# An antibody Fv against a Myxococcales HxsD-like protein

An arginine sits in a loop of the target, between a proline and a histidine, with tyrosines and two helical stretches nearby. This is the site that an antibody Fv addresses on an HxsD-like protein from a Myxococcales bacterium; the sequence may cover only one domain. All structures and outcomes here are computed predictions, and none has been verified by measurement.

Target: MTQLRFHRELYHPEAVAEALSAFAAYAELTRADDDDAIVVEVAPRYPRHARRIVGELQNYALAKTIDRGGAR

Starting Fv: VH: QVQLVQSGAEVKKPGASVKVSCRASGYTFNKMAMSWVRQAPGQGLEWMGWIFPKVGTTDYSQKLQGRVTMTTDTSTNTVYMELRTLQSDDTAVYYCAREKFGTSDDDDDEGLDVWGQGTTVTVSS VL: DVVMTQSPLSLPVTLGQPASISCRSSQSLLHSNGNNYLNWFQQGPGQSPRRLIYKASNRASGVPDRFSGSGSGTDFTLKISRVEAEDVGVYYCMQSLESQDTFGGGTKVEIK

Backbone model:
Amino acid sequence: MTQLRFHRELYHPEAVAEALSAFAAYAELTRADDDDAIVVEVAPRYPRHARRIVGELQNYALAKTIDRGGAR
Amino acid sequence: QVQLVQSGAEVKKPGASVKVSCRASGYTFNKMAMSWVRQAPGQGLEWMGWIFPKVGTTDYSQKLQGRVTMTTDTSTNTVYMELRTLQSDDTAVYYCAREKFGTSDDDDDEGLDVWGQGTTVTVSS
Amino acid sequence: DVVMTQSPLSLPVTLGQPASISCRSSQSLLHSNGNNYLNWFQQGPGQSPRRLIYKASNRASGVPDRFSGSGSGTDFTLKISRVEAEDVGVYYCMQSLESQDTFGGGTKVEIK
Repeated sequence: MTQLRFHRELYHPEAVAEALSAFAAYAELTRADDDDAIVVEVAPRYPRHARRIVGELQNYALAKTIDRGGAR
Repeated sequence: QVQLVQSGAEVKKPGASVKVSCRASGYTFNKMAMSWVRQAPGQGLEWMGWIFPKVGTTDYSQKLQGRVTMTTDTSTNTVYMELRTLQSDDTAVYYCAREKFGTSDDDDDEGLDVWGQGTTVTVSS
Repeated sequence: DVVMTQSPLSLPVTLGQPASISCRSSQSLLHSNGNNYLNWFQQGPGQSPRRLIYKASNRASGVPDRFSGSGSGTDFTLKISRVEAEDVGVYYCMQSLESQDTFGGGTKVEIK
């Protein structure tokens, strides 16, 4: 299980939500936010693809943040 | 029932490209991965790469990196495999195969559980 | 890369008799979750491959119980307890622990 922090200065919250929805098929995702970040516990369903899933989830959230004009 | 139906046979000249389709039905397309595997005449199976259809994420075999592209059309539940700069040793039957994963409960089933019928690609001068 | 080595390359068999195919990996296929990520497939003449065994020893749905898989780590075996005519074809092992899936070279099973 890997913990990811999506810092609110860097990621749009709706972009993160979109990324979590897209990757829910490939990982168990548990969200627990704090003041600075959206915090996600990631448990990939495919052991051999685990590192790729974690990395691509972050890339997807960033790309969607950019599409929305940034974190704000 | 789960089916993977591939596009028909192709004959190509060296240097051309081929794009093979794999249409999925009978399951939730976006919830599983898809691999492509090829088999040259009289040879064994060679894994080419996989795609996560929901997000379009791919990984390719190192041998084919730079020549292969896998894409999806989620509106038609179809995966495409394009192989560029074809040579005679790319002559093979190309298969798509669904990669299943186990659920969190008692279902341990995972792996390449459903295969397409195969698409013969012949590269000849 | 994980190299998968199968033996024998060719296995002539008699109907009703047992058959055994070996697969050896260059690296352990045992994951920290306790599973061995080793698969077995059968490809009949002119057919697509069909999965027989996943995680070293689990039969896929619809696979007859005359097929069994065993082994752990680097050494794995597929057994057919009583060979039937439809069992002819080429059998492949495949590791699925590392992201670059790799197949063994195949074992051709033929009726004598």

Numbering runs sequentially along each chain. At the start, the heavy chain lies against target Tyr26 and the helices, while CDR-H3 and the light chain surround the target loop from Arg45 to His49. Each mutant is compared with the parent, meaning the best design so far.

## CDR-H3 and CDR-L3 at the rim

The first mutant is heavy-chain Ser104→Arg/light-chain Glu98→Gln. Ser104, in CDR-H3, has no consistent contact with the target, and Glu98, in CDR-L3, only grazes target Arg48. The predicted effect on target engagement is neutral, and the parent stays. Arg104 finds no steady partner, and Gln98 grazes Arg48 as before. Both positions seem too peripheral in this pose for the shift in charge to register.

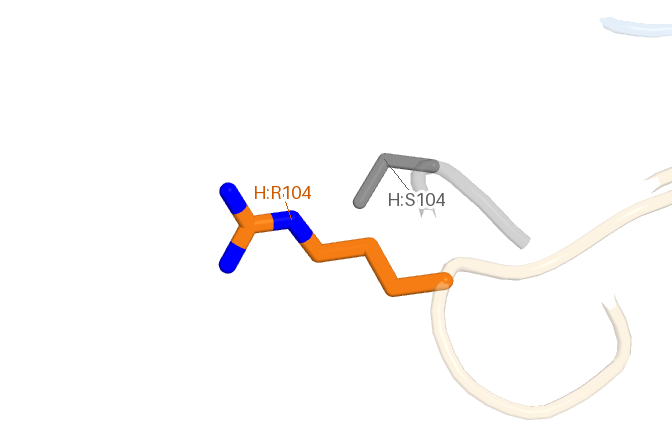
Heavy-chain Ser104→Arg, with the old binder overlaid on the new pose, the old side chain gray and the new one orange; target residues, blue in close-ups, are too distant to appear. Throughout, dashed lines are the polar contacts of just the one model drawn; the text follows the consensus of the predictions, so the two can differ.

Heavy-chain Ser104→Asn changes the same uncontacted serine on its own. Introduced into this binder, it is a neutral change for predicted binding and is not kept. Asn104 also makes no lasting contact, so one polar side chain probably serves as well as another here, at least in this parent.

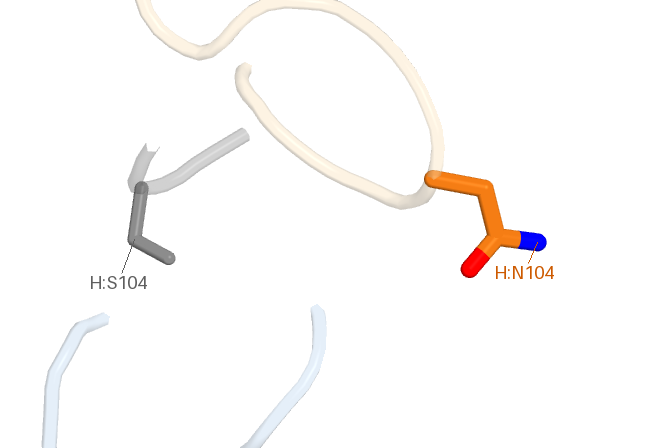
Heavy-chain Ser104→Asn, with the old binder overlaid on the new pose and no target residue near enough to draw.

## The heavy chain between target Tyr26 and His49

Heavy-chain Val55→Leu/Glu99→Tyr alters two well-connected positions. Val55, in CDR-H2, rests against target Phe23, Tyr26 and Tyr60. Glu99, in CDR-H3, lies against target Tyr46 with a backbone hydrogen bond to it, forms a salt bridge with Arg48 and hydrogen-bonds to His49.

This variant is predicted to be a far weaker binder than the parent and is dropped. It has no reliable pose from which to read contacts. Tyrosine cannot supply the charge that pairs with Arg48, and leucine may crowd the aromatic patch, but their effects cannot be separated.

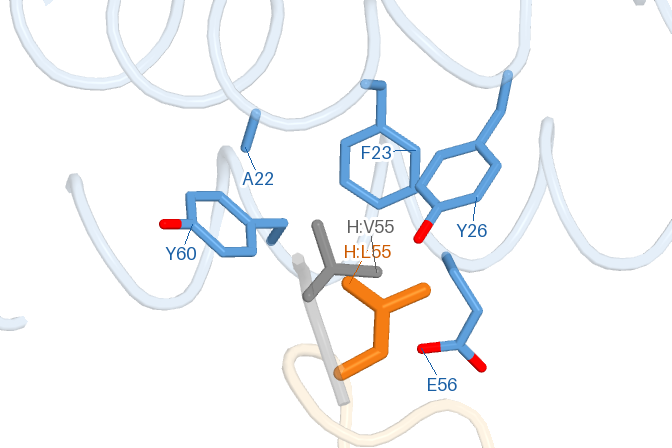
Heavy-chain Val55→Leu, shown with target Ala22, Phe23, Tyr26, Glu56 and Tyr60.

Heavy-chain Phe52→Leu replaces a CDR-H2 ring that touches target Tyr26, His49 and Ile53. Here the substitution raises predicted binding, and the mutant becomes the parent. Leu52 keeps Tyr26 and Ile53 but no longer reaches His49. The ring may be bulkier than this space comfortably allows, while a smaller hydrophobic group can still cover it.

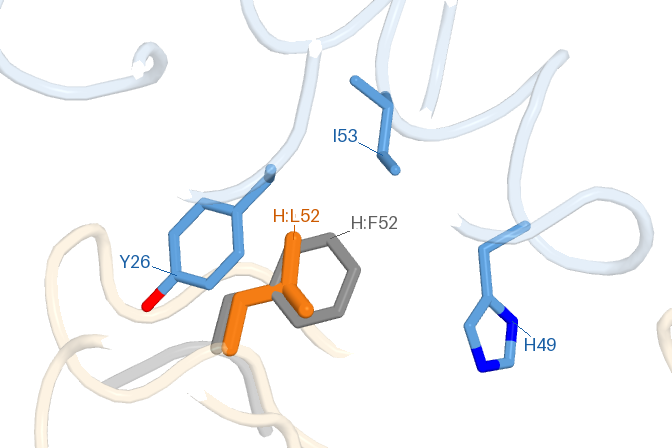
Heavy-chain Phe52→Leu, shown with target Tyr26, His49 and Ile53.

Heavy-chain Leu52→Val shortens the side chain that now meets target Tyr26 and Ile53. Modelled target engagement improves relative to the parent, and Val52 is carried forward.

Valine touches only Tyr26, but its surroundings rearrange. Heavy-chain Glu99 gains a hydrogen bond to target Tyr46 and packing against His49, and heavy-chain Phe101 settles against Tyr26. Heavy-chain Ala33 loses its contacts with Tyr46, and Lys54 loses its backbone hydrogen bond to Tyr26. The trend from phenylalanine through leucine to valine suggests that less bulk here lets CDR-H3 seat better.

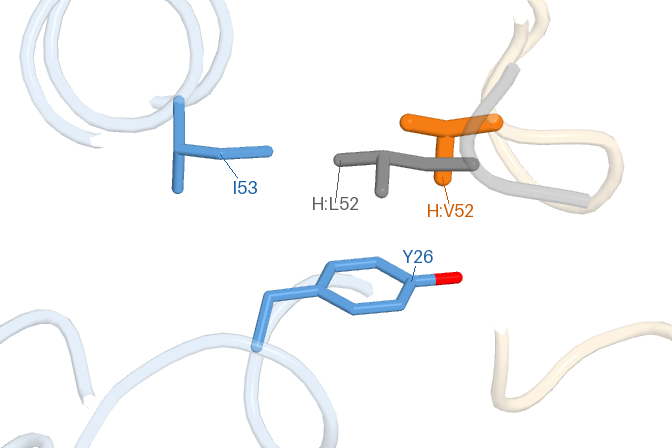
Heavy-chain Leu52→Val, shown with target Tyr26 and Ile53.

## Along the target loop and the Arg52 helix

Light-chain Tyr37→Arg/Ser99→Arg acts on the far side of the target loop. Tyr37, in CDR-L1, leans on target Pro47, and Ser99, in CDR-L3, makes backbone hydrogen bonds with Arg48. Introduced into this binder, the pair is a major setback for predicted binding and is discarded.

Arg37 still meets Pro47, but Arg99 only brushes Arg48. The salt bridge from heavy-chain Asp59 to target Arg52 also goes, as does the hydrogen bond from heavy-chain Glu99 to Tyr46. Long, positive side chains probably fit poorly beside an arginine-rich loop, though neither substitution can be blamed alone.

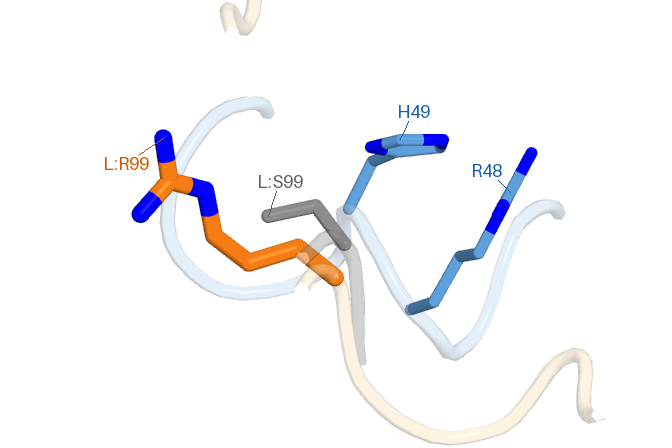
Light-chain Ser99→Arg, shown with target Arg48 and His49.

Heavy-chain Thr57→Asn changes a CDR-H2 residue lying against target Arg52 and Glu56. The variant is expected to bind far more weakly than the parent, which is retained. No dependable pose emerges. Threonine's branched shape and methyl group may suit the aliphatic stems of these helix residues in a way that a polar amide does not.

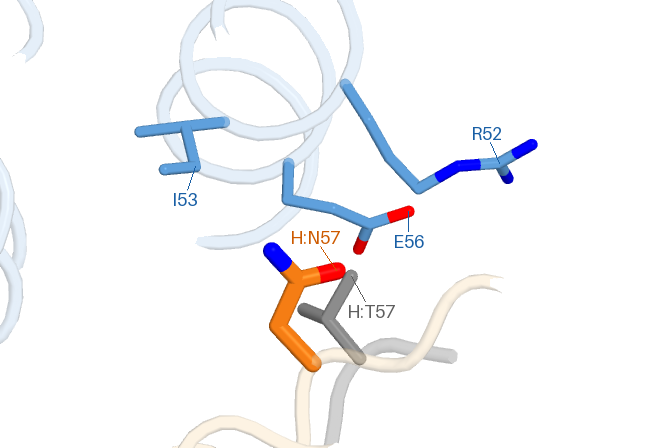
Heavy-chain Thr57→Asn, shown with target Arg52, Ile53 and Glu56.

In heavy-chain Thr58→Ile/Glu110→Met, the CDR-H2 threonine starts with marginal contact to target Arg52, and the CDR-H3 glutamate rests on Tyr46. Here the substitutions sharply lower predicted binding, and neither is kept.

Both new residues repeat the old contacts. Elsewhere, heavy-chain Phe101 leaves target Ile53 and picks up Tyr46, and light-chain Ser99 loses its backbone-to-backbone bond with Arg48. Removing an acid near the basic loop could contribute, but the local contacts do not explain the loss.

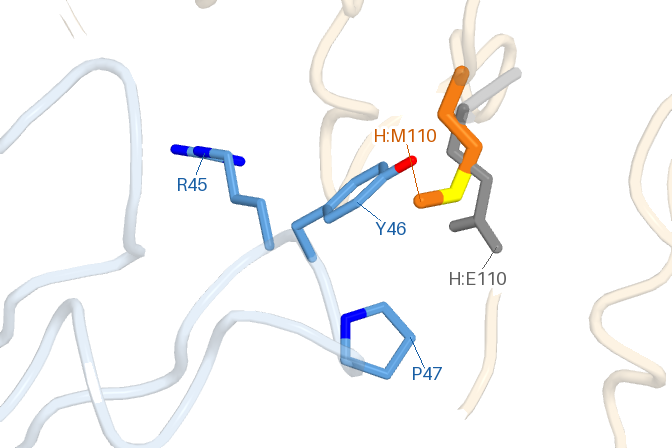
Heavy-chain Glu110→Met, shown with target Arg45, Tyr46 and Pro47.

Heavy-chain Trp50→Asn removes a CDR-H2 indole that hydrogen-bonds to target His49 and presses against His49 and Ile53. Predicted target engagement is greatly reduced, so Trp50 stays.

Asn50 hydrogen-bonds to target Arg52 instead, and heavy-chain Thr57 trades its packing on that arginine for hydrogen bonds. Heavy-chain Trp47 loses Arg48, and Glu99 loses its bond to Tyr46. The new polar links apparently cannot replace a broad ring that both covers His49 and bonds to it.

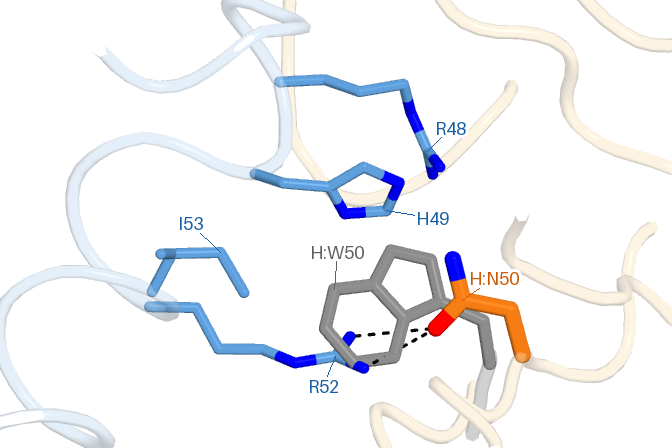
Heavy-chain Trp50→Asn, shown with target Arg48, His49, Arg52 and Ile53.

Heavy-chain Ser104→Ala/Gly111→Leu lies wholly within CDR-H3. In the current parent, Ser104 grazes target Glu28 and Arg45, and Gly111 grazes Tyr46. Introduced together, the substitutions are a large setback for modelled binding and are set aside.

Ala104 has no steady contact. Leu111 reaches target Arg48, while heavy-chain Trp47 loses that arginine and Glu99 loses its packing and hydrogen bond with Tyr46. The leucine may displace established partners of the loop, although the missing serine hydroxyl could also matter.

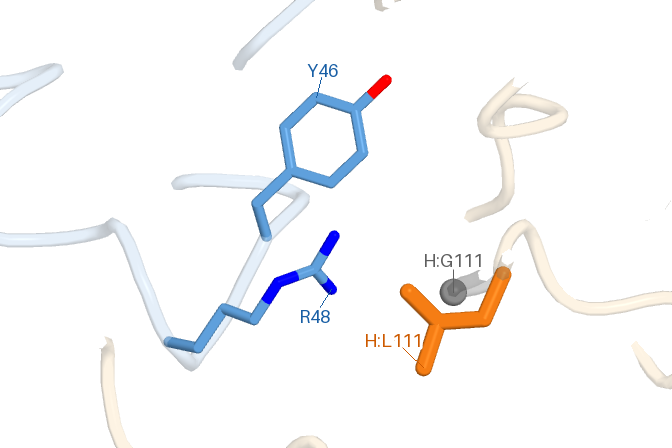
Heavy-chain Gly111→Leu, shown with target Tyr46 and Arg48.

## CDR-H1 beside target Ala25 and Tyr26

Heavy-chain Lys31→Val replaces a residue resting on target Ala25. The variant is no different from the parent in predicted binding and is not adopted. Val31 makes a backbone hydrogen bond to target Tyr26, while heavy-chain Asn30 loses its own. This looks like an even exchange, with little depending on the lysine's charge.

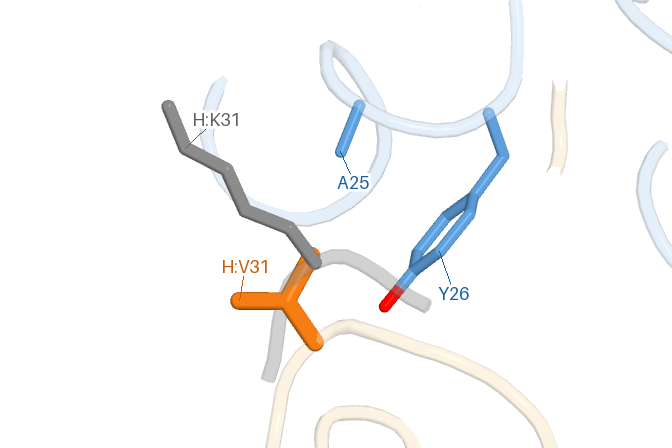
Heavy-chain Lys31→Val, shown with target Ala25 and Tyr26.

Heavy-chain Asn30→Phe/Gly102→Val enlarges two residues. Asn30 has the backbone hydrogen bond to target Tyr26, and Gly102, in CDR-H3, skims Arg45. Here the pair lowers predicted binding steeply, and the parent stands.

Phe30 keeps the backbone bond, and Val102 still only skims Arg45. However, heavy-chain Glu99 loses its bond to target Tyr46 and its packing on His49, and Phe101 leaves Ile53. A branched residue replacing glycine may distort CDR-H3, but a contribution from Phe30 cannot be excluded.

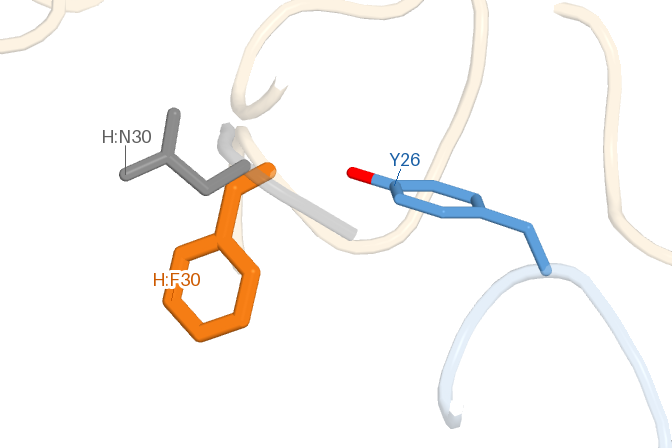
Heavy-chain Asn30→Phe, shown with target Tyr26.

## The loop from target Arg45 to His49, and its flanks

Light-chain Tyr37→Asp replaces the ring that lies on target Pro47. Computed target engagement falls far below that of the parent, and the tyrosine is retained. The mutant yields no trustworthy pose. Aromatic rings pack well against proline, and a short carboxylate offers little such surface, even though its charge complements the wider loop. The earlier mutant containing Arg37 is consistent with a preference for the ring.

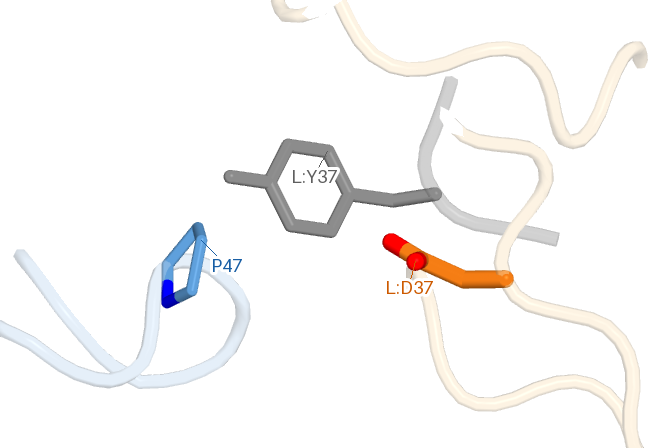
Light-chain Tyr37→Asp, shown with target Pro47.

Heavy-chain Glu99→Ser/Gly102→Phe involves a glutamate that now packs and hydrogen-bonds with target Tyr46 and His49 and pairs with Arg48. The glycine only skims Arg45. Introduced into this binder, the combination is a severe setback for predicted binding and is rejected.

Its pose is too uncertain to interpret. Serine lacks the glutamate's reach and charge, and phenylalanine may restrict a backbone that needs glycine. Every mutant at either position fares badly, but none changes that position alone.

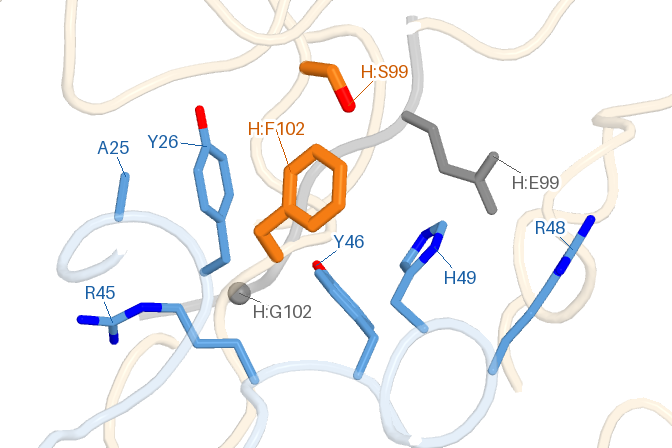
Heavy-chain Glu99→Ser/Gly102→Phe, shown with target Ala25, Tyr26, Arg45, Tyr46, Arg48 and His49.

Heavy-chain Ser104→Gly removes the side chain that grazes target Glu28 and Arg45. The variant is predicted to be a much weaker binder than the parent, so the serine stays.

Gly104 retains only a faint contact with Arg45. Heavy-chain Phe101 loses target Ile53, and light-chain Ser96 loses its packing and backbone bond with Arg48. Since arginine and asparagine were tolerated in the starting design, a strict need for serine is doubtful. Glycine may loosen CDR-H3, or a polar side chain may matter more in this parent.

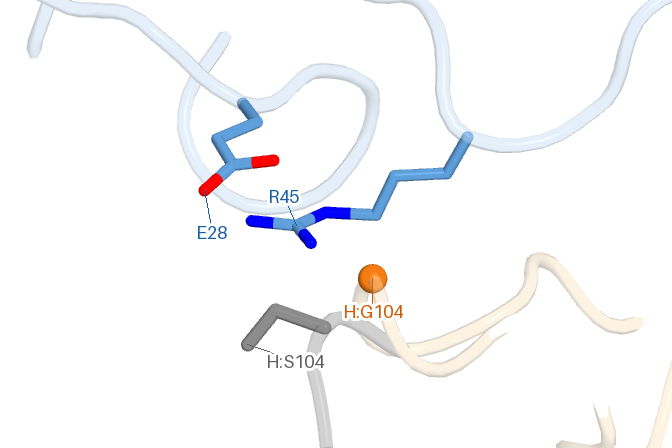
Heavy-chain Ser104→Gly, shown with target Glu28 and Arg45.

Heavy-chain Lys54→Arg/Thr103→Ser makes two conservative changes. Lys54, in CDR-H2, rests on target Ala22, and Thr103, in CDR-H3, lightly touches Arg45. Here the pair raises predicted binding and becomes the parent. Arg54 and Ser103 make the same contacts as their predecessors, so the contacts do not explain the gain, and neither can be credited separately.

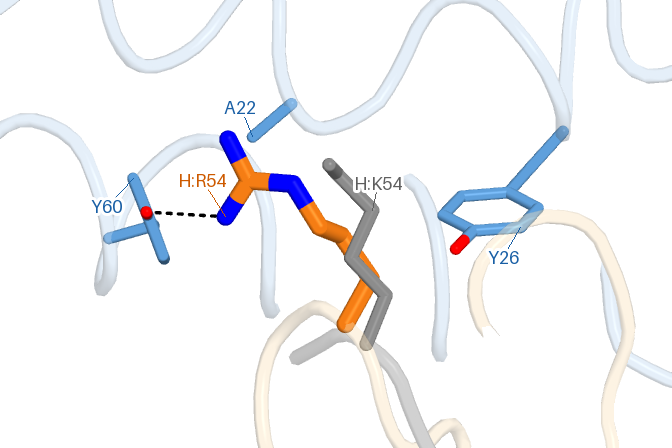
Heavy-chain Lys54→Arg, shown with target Ala22, Tyr26 and Tyr60.

## The whole interface

The best design carries heavy-chain Phe52→Val/Lys54→Arg/Thr103→Ser with an unchanged light chain. It is predicted to bind far better than the starting Fv, and its interface is modelled with confidence.

Final Fv: VH: QVQLVQSGAEVKKPGASVKVSCRASGYTFNKMAMSWVRQAPGQGLEWMGWIVPRVGTTDYSQKLQGRVTMTTDTSTNTVYMELRTLQSDDTAVYYCAREKFGSSDDDDDEGLDVWGQGTTVTVSS VL: DVVMTQSPLSLPVTLGQPASISCRSSQSLLHSNGNNYLNWFQQGPGQSPRRLIYKASNRASGVPDRFSGSGSGTDFTLKISRVEAEDVGVYYCMQSLESQDTFGGGTKVEIK

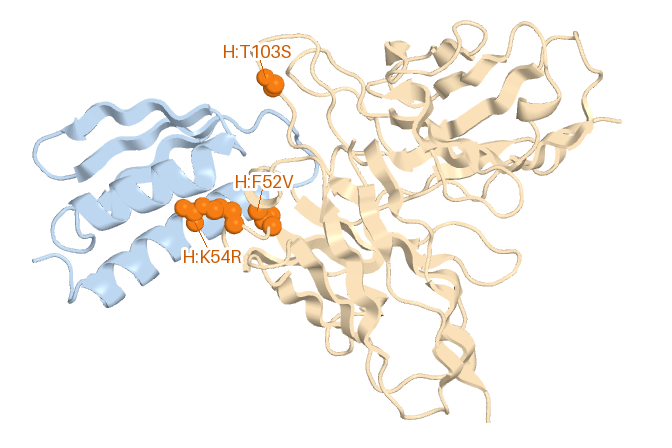
The final complex, with the target pale blue, the binder pale orange and the side chains that differ from the start as orange spheres.

Around the target loop, the predictions favor an acid at heavy-chain 99 to meet Tyr46, Arg48 and His49, and tryptophan at heavy-chain 50 over His49 and Ile53. They also favor tyrosine at light-chain 37 against Pro47. Light-chain Ser96 and Ser99 hold Arg48 through backbone hydrogen bonds.

Toward the helices, the predictions favor compact, branched side chains: valine at heavy-chain 52 against target Tyr26, and threonine at heavy-chain 57 against Arg52 and Glu56. In the best design, heavy-chain Val55 covers target Ala22, Phe23 and Tyr60, Asp59 pairs with Arg52, and Phe101 spans Tyr26 and Ile53. Heavy-chain Ser104 hydrogen-bonds to target Glu28, while Arg54 and Ser103 are supported only as a pair.

The changes to avoid are extra bulk at heavy-chain 52, asparagine at heavy-chain 50 or 57, glycine at heavy-chain 104 and aspartate at light-chain 37. Paired substitutions argue, less certainly, against enlarging heavy-chain Gly102 or Gly111, removing the acids at heavy-chain 99 and 110, or adding light-chain arginines beside the target's basic loop.